Engineer: The starting design is an antibody Fv against a bacterial CRM domain-containing protein.

Target: MPLTKNQTRYLRTLAHSLKPVVIVGQSGITKAVLDEIAGSLEHHELIKIKMHDAEREERSAMIKHVLQVTQAELVQVIGRIGIFYRRGEKARITLP

Starting design: VH: QVQLVQSGAEVKKPGASVKVSCKAFGYTFTSRAIHWVRQAPGQGLEWVGWINPSNGDTNYAQKFQGRVTMTRDTSISTAYMELSRLRSDDTAVYYCARNKLGLNVFDIWGQGTMVTVSS VL: DIQMTQSPSSVSASVGDRVTIACRASESIFSLLNWYQQRPGKAPQLLIYAASTLQSGVPSRFSGSGSGTDFTLTINSLQPEDFATYYCQQGYDLPLTFGGGTKLEIK

Structure prediction before any mutation:
């Protein structure tokens, strides 16, 4: 289910103080990296991912890969930081 | 202009080693992984492994474990692939290729180095 | 290891034709599929990455589609310079693997 504008705004507020839990380096996003991201989403539901300083098209492609594999929602992109949300089996975050 | 320039063709006997170089131009060498891919005559492409030039970390396809060593010299922006205990079926063109940042995509390729292994 | 199967292994076509080339992965690779062109005696060149994104400088007559296990490269209105061998490559899991290639020949 896509996030509503109100839900997205709420998640951005929650994400403000978070630190990145995954850093994507100069090597490509592999299955192992994507599995780590999926595990972090299951545990935290709302995460920041720091991406290497890549060109805009490369960052867009990396974000698309994360969304496709994990089925997460994109909350926000700020420079090299992507903020992702996915409801876990034990919901920790209650959306408005 | 961005390019990768490889060392020249090599002829080796079985049991020898070969070291192919790949010099980077036009970008920050340490910012992107370098992959090695080979192609036997008339055949398709086979991934050998990669190196992270900033820290020297490597990953090799299982087929080459124990026979391949990838290194780099950051002072001259050059990556190397050394293959030991050569066999006739190692005869191939060896390419270096630059990783598209954050992706497993090869956006710039060297011109290739023919390595011929014959008795 | 993820096996990549290309079909056909070769195709004959004329300038101006529309050609499609198929690539199938042995398991889902989502959209992490890339296409390369290799002209005789030359290194491969990137055409398409992430299934459908054209690399900078690649003519718009090339297009890619698919997700999961089944992918297609389409060349609209073939030009003389398009006669080459085409390879797909999965970027999802190590070891990175290529399809066997499709040779596109002049009819």
């Amino acid at each position: 289910m896509p996030l509503t504008k109100n839900q997205t705004r709420y998640l951005r507020t929650l994400a403000h103080s978070l630190k990145p839990v995954v850093i994507v380096g100069q090597s490509g996003i592999t299955k192992a990296v994507l599995d780590e991201i999926a595990g972090s989403l299951e545990h935290h539901e709302l995460i920041k991912i720091k991406m290497h300083d890549a060109e805009r098209e490369e960052r867009s492609a990396m974000i698309k890969h994360v969304l496709q594999v994990t089925q997460a929602e994109l909350v926000q992109v700020i420079g090299r930081i992507g903020i992702f949300y996915r409801r876990g089996e034990k919901a920790r975050i209650t959306l408005p | 202009q961005v390019q990768l320039v490889q060392s020249g063709a090599e002829v080796k006997k079985p049991g020898a080693s070969v070291k192919v170089s790949c010099k980077a131009f036009g970008y920050t060498f340490t910012s992107r992984a370098i992959h090695w891919v080979r192609q036997a005559p008339g055949q398709g492409l086979e991934w050998v492994g990669w190196i992270n030039p900033s820290n020297g970390d490597t990953n090799y396809a299982q087929k080459f474990q124990g026979r391949v060593t990838m290194t780099r010299d950051t002072s001259i922006s050059t990556a190397y692939m050394e293959l030991s205990r050569l066999r006739s079926d190692d005869t191939a063109v060896y390419y270096c290729a630059r990783n598209k940042l954050g992706l497993n995509v090869f956006d710039i390729w060297g011109q290739g180095t023919m390595v011929t292994v014959s008795s | 290891d993820i096996q990549m199967t290309q079909s056909p292994s070769s195709v004959s076509a004329s300038v101006g034709d529309r050609v499609t080339i198929a690539c199938r992965a042995s398991e889902s690779i989502f959209s992490l599929l890339n296409w390369y062109q290799q002209r005789p005696g030359k290194a491969p060149q990137l055409l398409i990455y992430a299934a459908s994104t054209l690399q900078s400088g690649v003519p718009s007559r090339f297009s890619g589609s698919g997700s999961g296990t089944d992918f297609t490269l389409t060349i609209n209105s073939l030009q003389p310079e398009d006669f080459a061998t085409y390879y797909c490559q999965q970027g999802y899991d190590l070891p990175l693997t290529f399809g066997g290639g499709t040779k596109l020949e002049i009819k």

How does it sit?

Analyst: Every structure and every change in binding here is computed, with none measured. Numbering is sequential along each chain; binder residues carry VH or VL, and unmarked residues are the target's.

The first two VH loops meet Gln26 and Ser27 in a target loop. The third reaches from Gln26 and Ile29 to the helix bearing Glu58 and Met62. VL covers His65, Gln68 and Val69, along with Lys31 and Leu34.

Engineer: VH Leu101 lies against Gln26, His52 and Ala54, and VH Gly102 shares a backbone hydrogen bond with Ile29. How does the L101P/G102L candidate bind compared with the start?

Analyst: It is predicted to bind far more tightly and becomes the incumbent, the design to build on. VH Pro101 rests on Ala54 and Glu58. VH Leu102 keeps the backbone bond, adds one to Gly25, and nestles among Val24, Met51, Ala54, Arg59 and Met62. Filling that largely hydrophobic pocket plausibly outweighs the salt bridge lost between VH Arg32 and Glu58, though neither replacement is isolated.

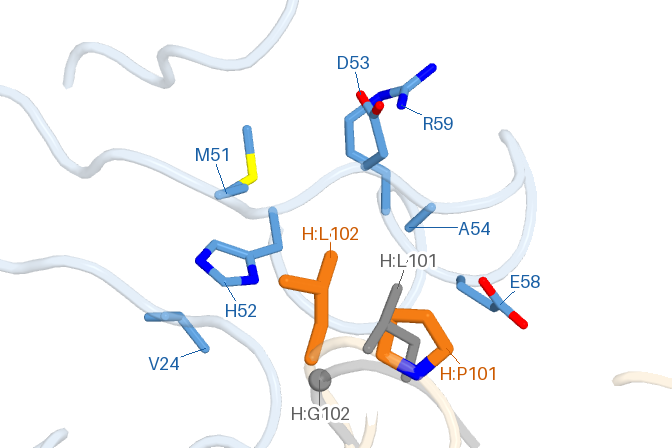
VH L101P/G102L near Val24, Met51, Ala54 and Glu58, with old side chains gray, new ones orange and target residues blue. Only one of the repeated predictions is pictured each time, with dashes for its possible hydrogen bonds; the text follows the consensus of the predictions, so the two can differ.

Engineer: VH Pro53 grazes Gln26, and VH Ser54 hydrogen-bonds to it. Does P53S/S54Y make the binder less effective?

Analyst: No, about equally effective in the predictions, so the incumbent stays. VH Ser53 gains hydrogen bonds to Gln26, while VH Tyr54 hardly reaches it. Gains and losses may cancel.

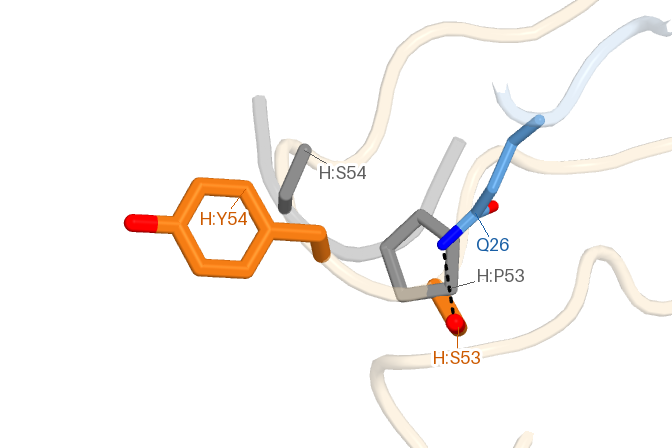
VH P53S/S54Y beside Gln26.

Engineer: VL Ser31 hydrogen-bonds to Gln68. VL Tyr92 bonds to the Lys31 backbone and lies against Lys31, Leu34 and His65. What does S31R/Y92G do to binding?

Analyst: It impairs predicted binding. VL Arg31 brings a positive charge near Lys64, and VL Gly92 gives up the ring's packing and the backbone bond. Repulsion or lost contact could each be responsible.

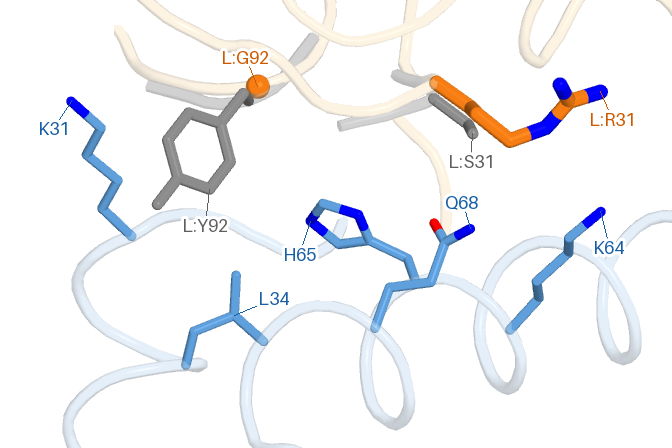
VL S31R/Y92G with Lys31, Leu34, Lys64, His65 and Gln68.

Engineer: VH Ala33 touches Ser27, and VL Asp93 touches Lys31. Would VH A33W/VL D93Y help or hurt?

Analyst: It is predicted to hurt badly. VH Trp33 reaches Gln26 and Ser27, but VH Trp50 leaves Ser27 and VH Ser54 loses its Gln26 bond. VL Tyr93 still meets Lys31. Crowding by the new tryptophan is a plausible cause.

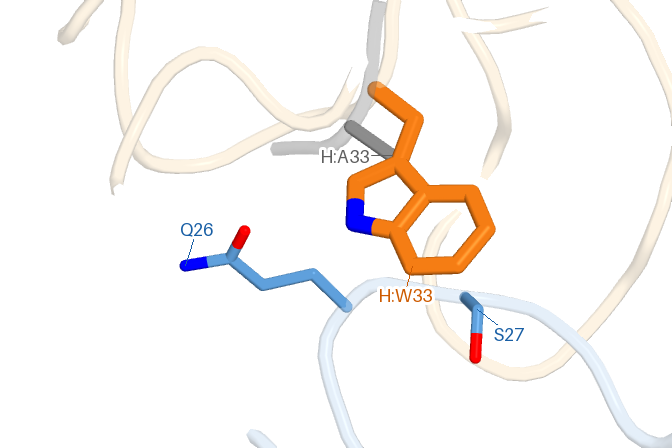
VH A33W beside Gln26 and Ser27.

Engineer: VH Asn104 hydrogen-bonds to the backbone of Gly28 and Ile29, while VH Ala33 meets Ser27. How does A33G/N104I affect recognition?

Analyst: Modelled recognition suffers. VH Gly33 gains a backbone bond to Gln26, and VH Ile104 trades the asparagine's bonds for contact with Thr30. Letting go of Ile29 may matter, as may the glycine's flexibility.

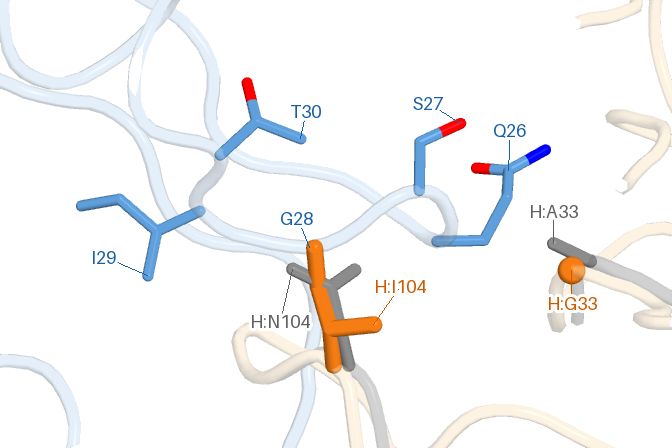
VH A33G/N104I along the target loop from Gln26 to Thr30.

Engineer: VH Arg32 only brushes Gln26, and VH Asn104 still holds Gly28 and Ile29. How does R32Y/N104P compare with the incumbent?

Analyst: It is predicted to bind more tightly and takes over. VH Tyr32 remains peripheral, while VH Pro104 lies against Ile29 and Thr30. Other VH residues gain contacts with Gln26 and Ser27. Proline restricts the backbone and may hold the loop in a suitable shape despite the lost hydrogen bonds, but the gain belongs to the pair.

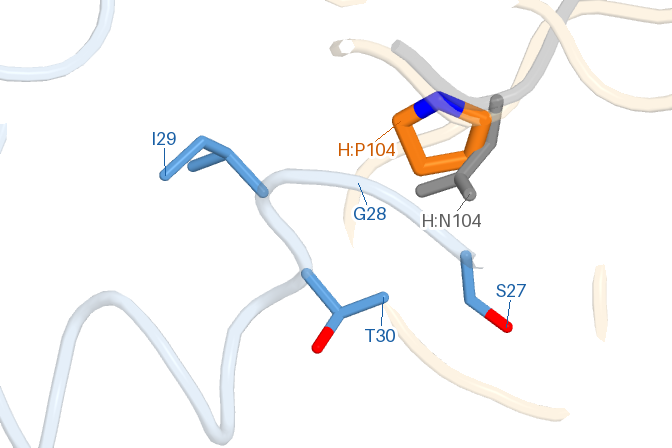
VH N104P beside Ser27, Gly28, Ile29 and Thr30.

Engineer: VH Pro101 rests on Ala54 and Glu58; VH Asp107 has no stable target contact. Does P101L/D107A make the binder less effective?

Analyst: Yes, less effective by prediction. VH Leu101 meets His52 and Ala54 and bonds to Glu58 through its backbone, while VH Ala107 stays out of contact. VH Pro104 slips off Ile29, and VL Tyr92 off His65. A change in loop shape could account for this.

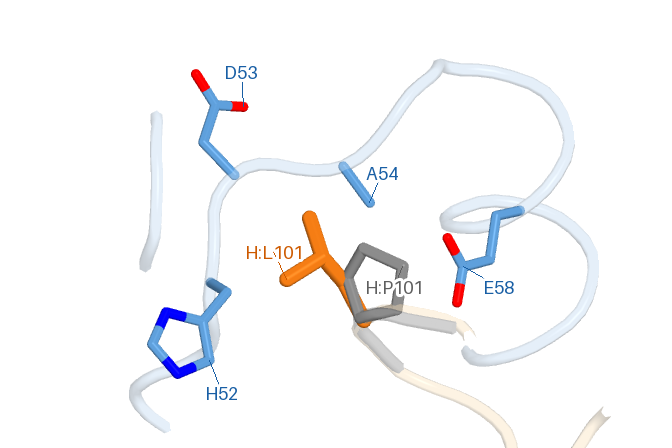
VH P101L near His52, Ala54 and Glu58.

Engineer: VH Leu103 sits against Glu58, Ala61 and Met62, with VH Pro101 on Ala54 and Glu58. Explain what P101G/L103Y does.

Analyst: It greatly impairs predicted binding. No reliable placement on the target emerges, so the new contacts are unknown. A looser loop carrying an oversized ring is only a guess.

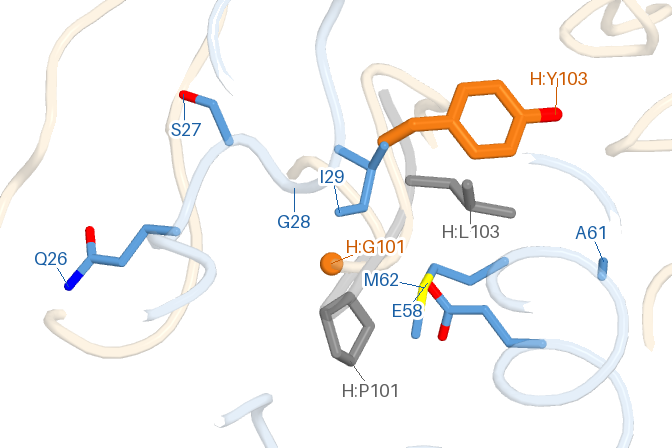
VH P101G/L103Y laid onto the incumbent's pose, with Ile29, Glu58, Ala61 and Met62.

Engineer: VH Pro101 meets Ala54 and Glu58, and VH Pro104 meets Ile29 and Thr30. Would P101L/P104L help or hurt?

Analyst: Hurt, according to the predictions. VH Leu101 again reaches His52 and Ala54, while VH Leu104 keeps only Thr30. VH Asn99 loses its hold on Gln26 and Ser27, suggesting that one or both prolines organise their neighbours.

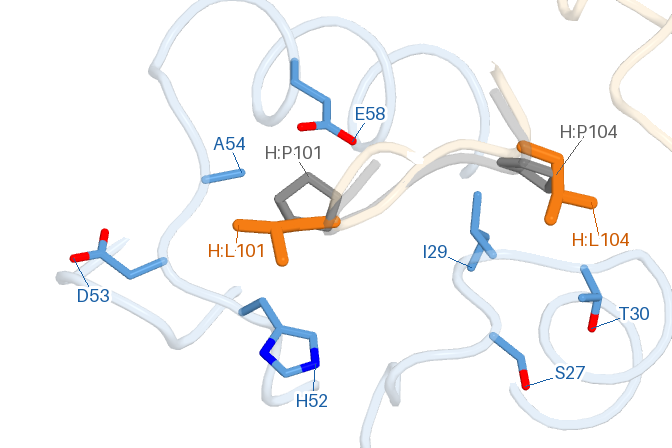
VH P101L/P104L with Ile29, Thr30, His52, Ala54 and Glu58.

Engineer: VH Ser31 and VH Pro53 both just skim Gln26. Help me understand how S31D/P53T affects recognition.

Analyst: Predicted recognition improves, and this candidate becomes the incumbent. VH Thr53 hydrogen-bonds to Gln26 through backbone and side chain, while VH Asp31 stays marginal. Those bonds may help, but VH Asn52 and VH Ser54 lose theirs, and VH Ser53 bonds similarly in a candidate with no gain. The contacts explain this only partly.

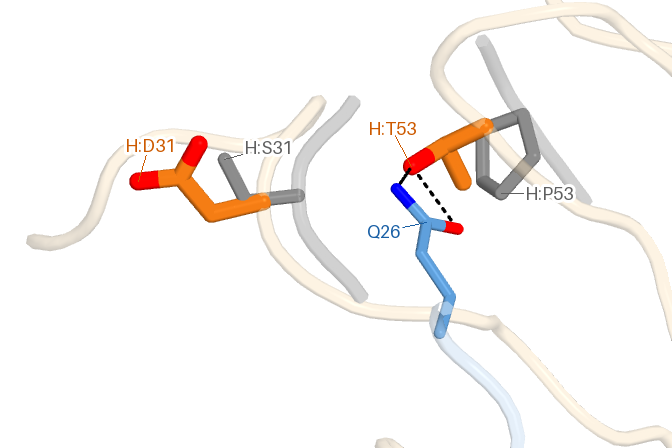
VH S31D/P53T around Gln26.

Engineer: VH Trp50 leans on Ser27, and VL Ser31 hydrogen-bonds to Gln68. How does VH W50H/VL S31N compare with the incumbent?

Analyst: It is expected to bind about as well, and is not kept. VH His50 hydrogen-bonds to Ser27, and VL Asn31 to His65. Each may be exchanging one modest contact for another.

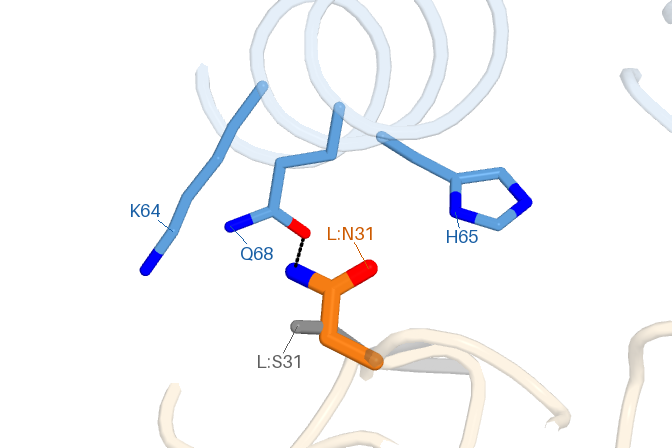
VL S31N near Lys64, His65 and Gln68.

Engineer: VL Phe30 covers Gln68 and Val69, and VL Leu32 touches His65. Does F30Y/L32I make the binder less effective?

Analyst: No; computed binding is much the same, and the incumbent stands. VL Tyr30 keeps those contacts and adds His65, which VL Ile32 also touches. Both replacements preserve side-chain character, probably enough for this helix surface.

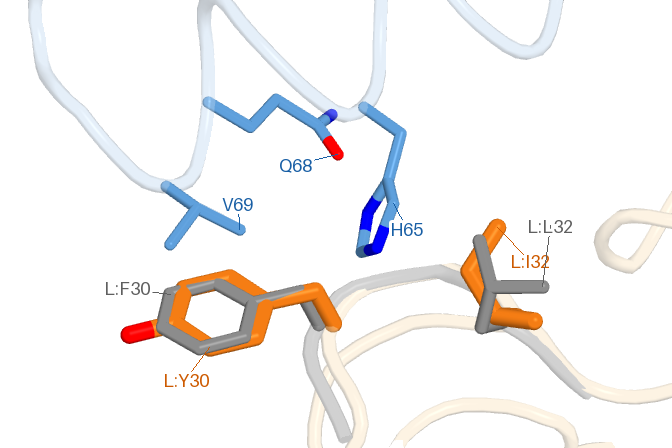
VL F30Y/L32I against His65, Gln68 and Val69.

Engineer: VH Leu102 now sits among Met51, His52, Ala54, Glu58, Arg59 and Met62. VL Gly91 grazes Ile29. What does VH L102N/VL G91W do?

Analyst: It sharply impairs modelled binding. VH Asn102 bonds to the His52 backbone but retains packing only with His52 and Met62. VL Trp91 reaches His65, and VH Leu103 loses Ala61. A polar amide probably suits the pocket poorly, although the tryptophan's bulk may also be costly.

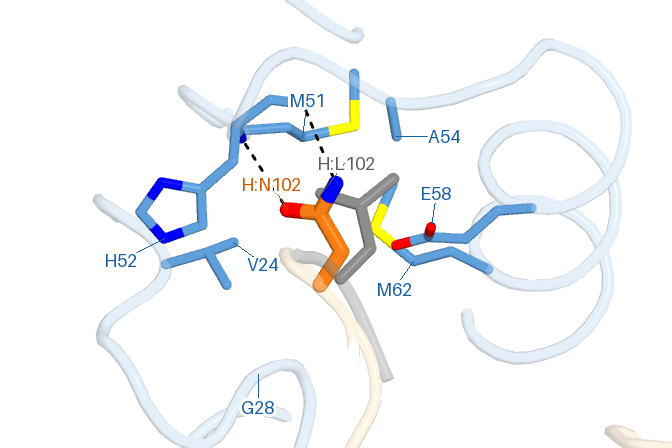
VH L102N among Met51, His52, Ala54 and Met62.

Engineer: With VH Leu102 in that pocket and VL Asp93 against Lys31, would VH L102Y/VL D93L help or hurt?

Analyst: The prediction is that it hurts greatly. Yet VH Tyr102 keeps the pocket contacts and adds a bond to the His52 backbone, and VL Leu93 still touches Lys31. The contacts don't explain the loss. The ring may fit awkwardly, or the negative charge near Lys31 may be missed.

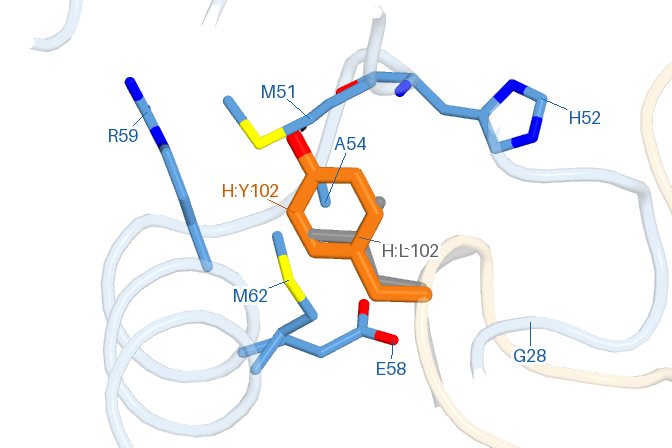
VH L102Y among Met51, His52, Ala54, Arg59 and Met62.

Engineer: VL Phe30 covers Gln68 and Val69, while VL Tyr92 spans Lys31, Leu34 and His65. How does F30N/Y92T affect recognition?

Analyst: Predicted recognition suffers severely. VL Asn30 touches His65 and Val69; VL Thr92 keeps the backbone bond to Lys31 but none of the packing. Lost aromatic surface is the likely cause, consistent with the candidate carrying VL Y92G.

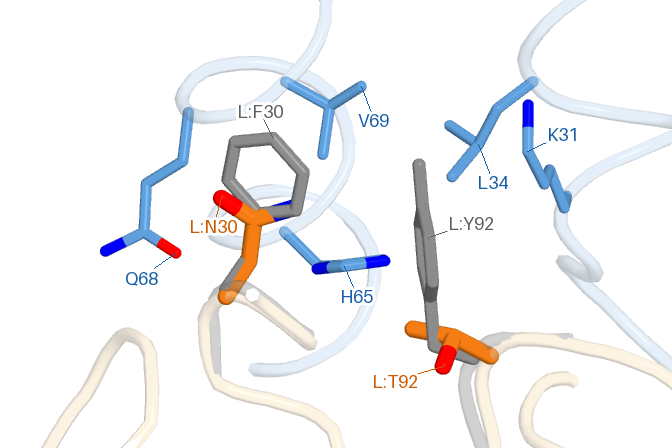
VL F30N/Y92T with Lys31, Leu34, His65, Gln68 and Val69.

Engineer: VH Asn99 bonds to the Gln26 backbone and touches Ser27. VH Lys100 lies against Glu58. How does N99L/K100S compare with the incumbent?

Analyst: It binds about equally in the predictions and is not adopted. VH Leu99 keeps Ser27 but loses the hydrogen bond, while VH Ser100 forms one with Glu58, perhaps in compensation.

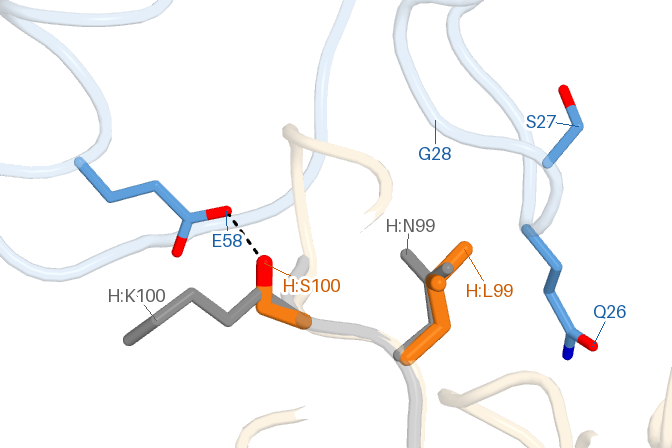
VH N99L/K100S near Gln26, Ser27 and Glu58.

Engineer: VH Lys100 touches Glu58, and VL Asp93 touches Lys31. Does VH K100L/VL D93N make the binder less effective?

Analyst: No, it is modelled as about equally effective, so nothing changes. VH Leu100 and VL Asn93 keep the same partners, suggesting that neither charge is essential. That makes lost charge a weaker explanation for the VH L102Y/VL D93L result.

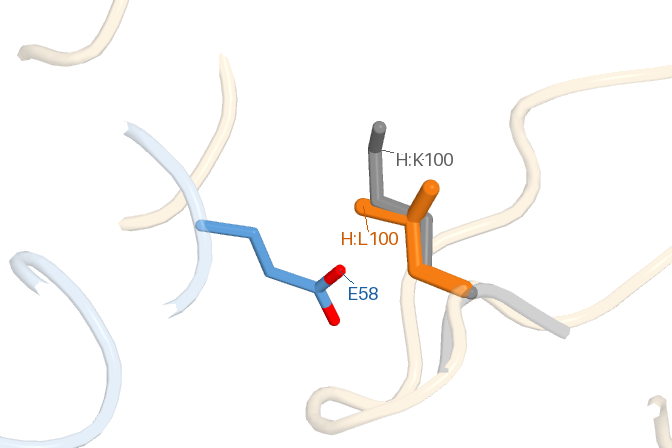
VH K100L beside Glu58.

Engineer: VL Tyr49, in the framework, lies against Glu58 and bonds to its backbone. VL Gly91 skims Ile29. What does Y49K/G91D do?

Analyst: It strongly impairs predicted binding. VL Lys49 forms a salt bridge with Glu57, and VH Lys100 one with Glu58, but VH Leu102 loses its Glu58 contacts. VL Asp91 still scarcely reaches Ile29. The salt bridges may not repay the lost ring or the cost of placing a charge near a hydrophobic residue.

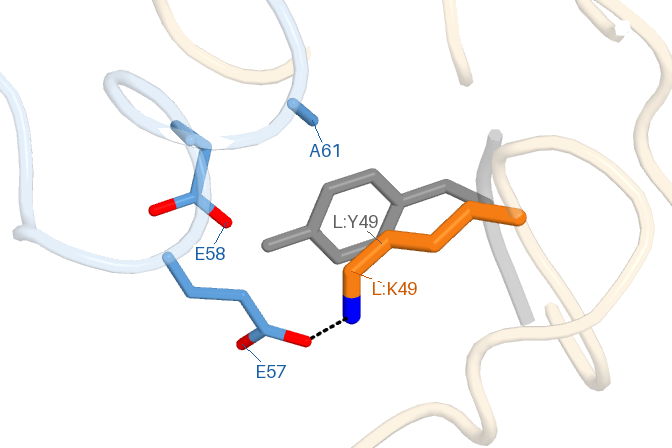
VL Y49K near Glu57, Glu58 and Ala61.

Engineer: Which design comes out best overall?

Analyst: The one carrying VH S31D/R32Y/P53T/L101P/G102L/N104P, with VL unchanged. It is predicted to bind far better than the start, with a confidently modelled interface.

Final design: VH: QVQLVQSGAEVKKPGASVKVSCKAFGYTFTDYAIHWVRQAPGQGLEWVGWINTSNGDTNYAQKFQGRVTMTRDTSISTAYMELSRLRSDDTAVYYCARNKPLLPVFDIWGQGTMVTVSS VL: DIQMTQSPSSVSASVGDRVTIACRASESIFSLLNWYQQRPGKAPQLLIYAASTLQSGVPSRFSGSGSGTDFTLTINSLQPEDFATYYCQQGYDLPLTFGGGTKLEIK

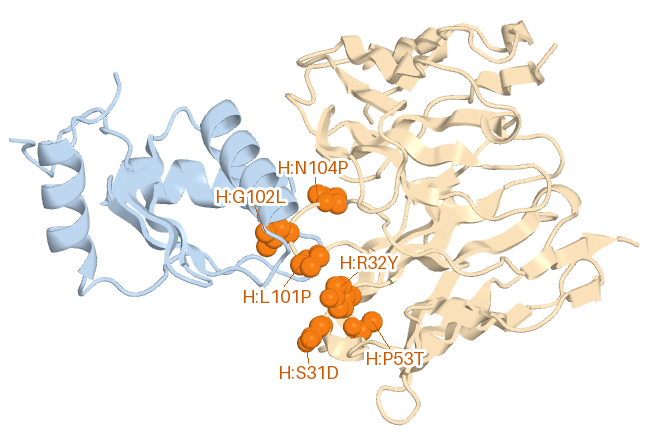
The whole final complex, with the target pale blue, the binder pale orange and side chains that differ from the start as orange spheres.

Engineer: What does this target want from a binder?

Analyst: Replacements come in pairs, so preferences at single positions are inferences. The predictions favor leucine at VH 102, in the pocket by Met51, Ala54 and Met62, with VH Leu103 against the adjoining helix and prolines at VH 101 and 104. Around Gln26, they favor a small hydrogen-bonding threonine at VH 53 and a compact alanine at VH 33. They also favor keeping aromatic rings: VL Tyr92 across Lys31, Leu34 and His65, VL Tyr49 on Glu58, and phenylalanine or tyrosine at VL 30. VH 50, 99 and 100 appear more tolerant.

They argue against asparagine or tyrosine at VH 102, giving up the loop prolines, shrinking VL 92, bulk at VH 33, bulk or charge at VL 91, and positive charge beside Lys64. An added hydrogen bond or salt bridge is no assurance of better predicted binding when packing is lost along with it.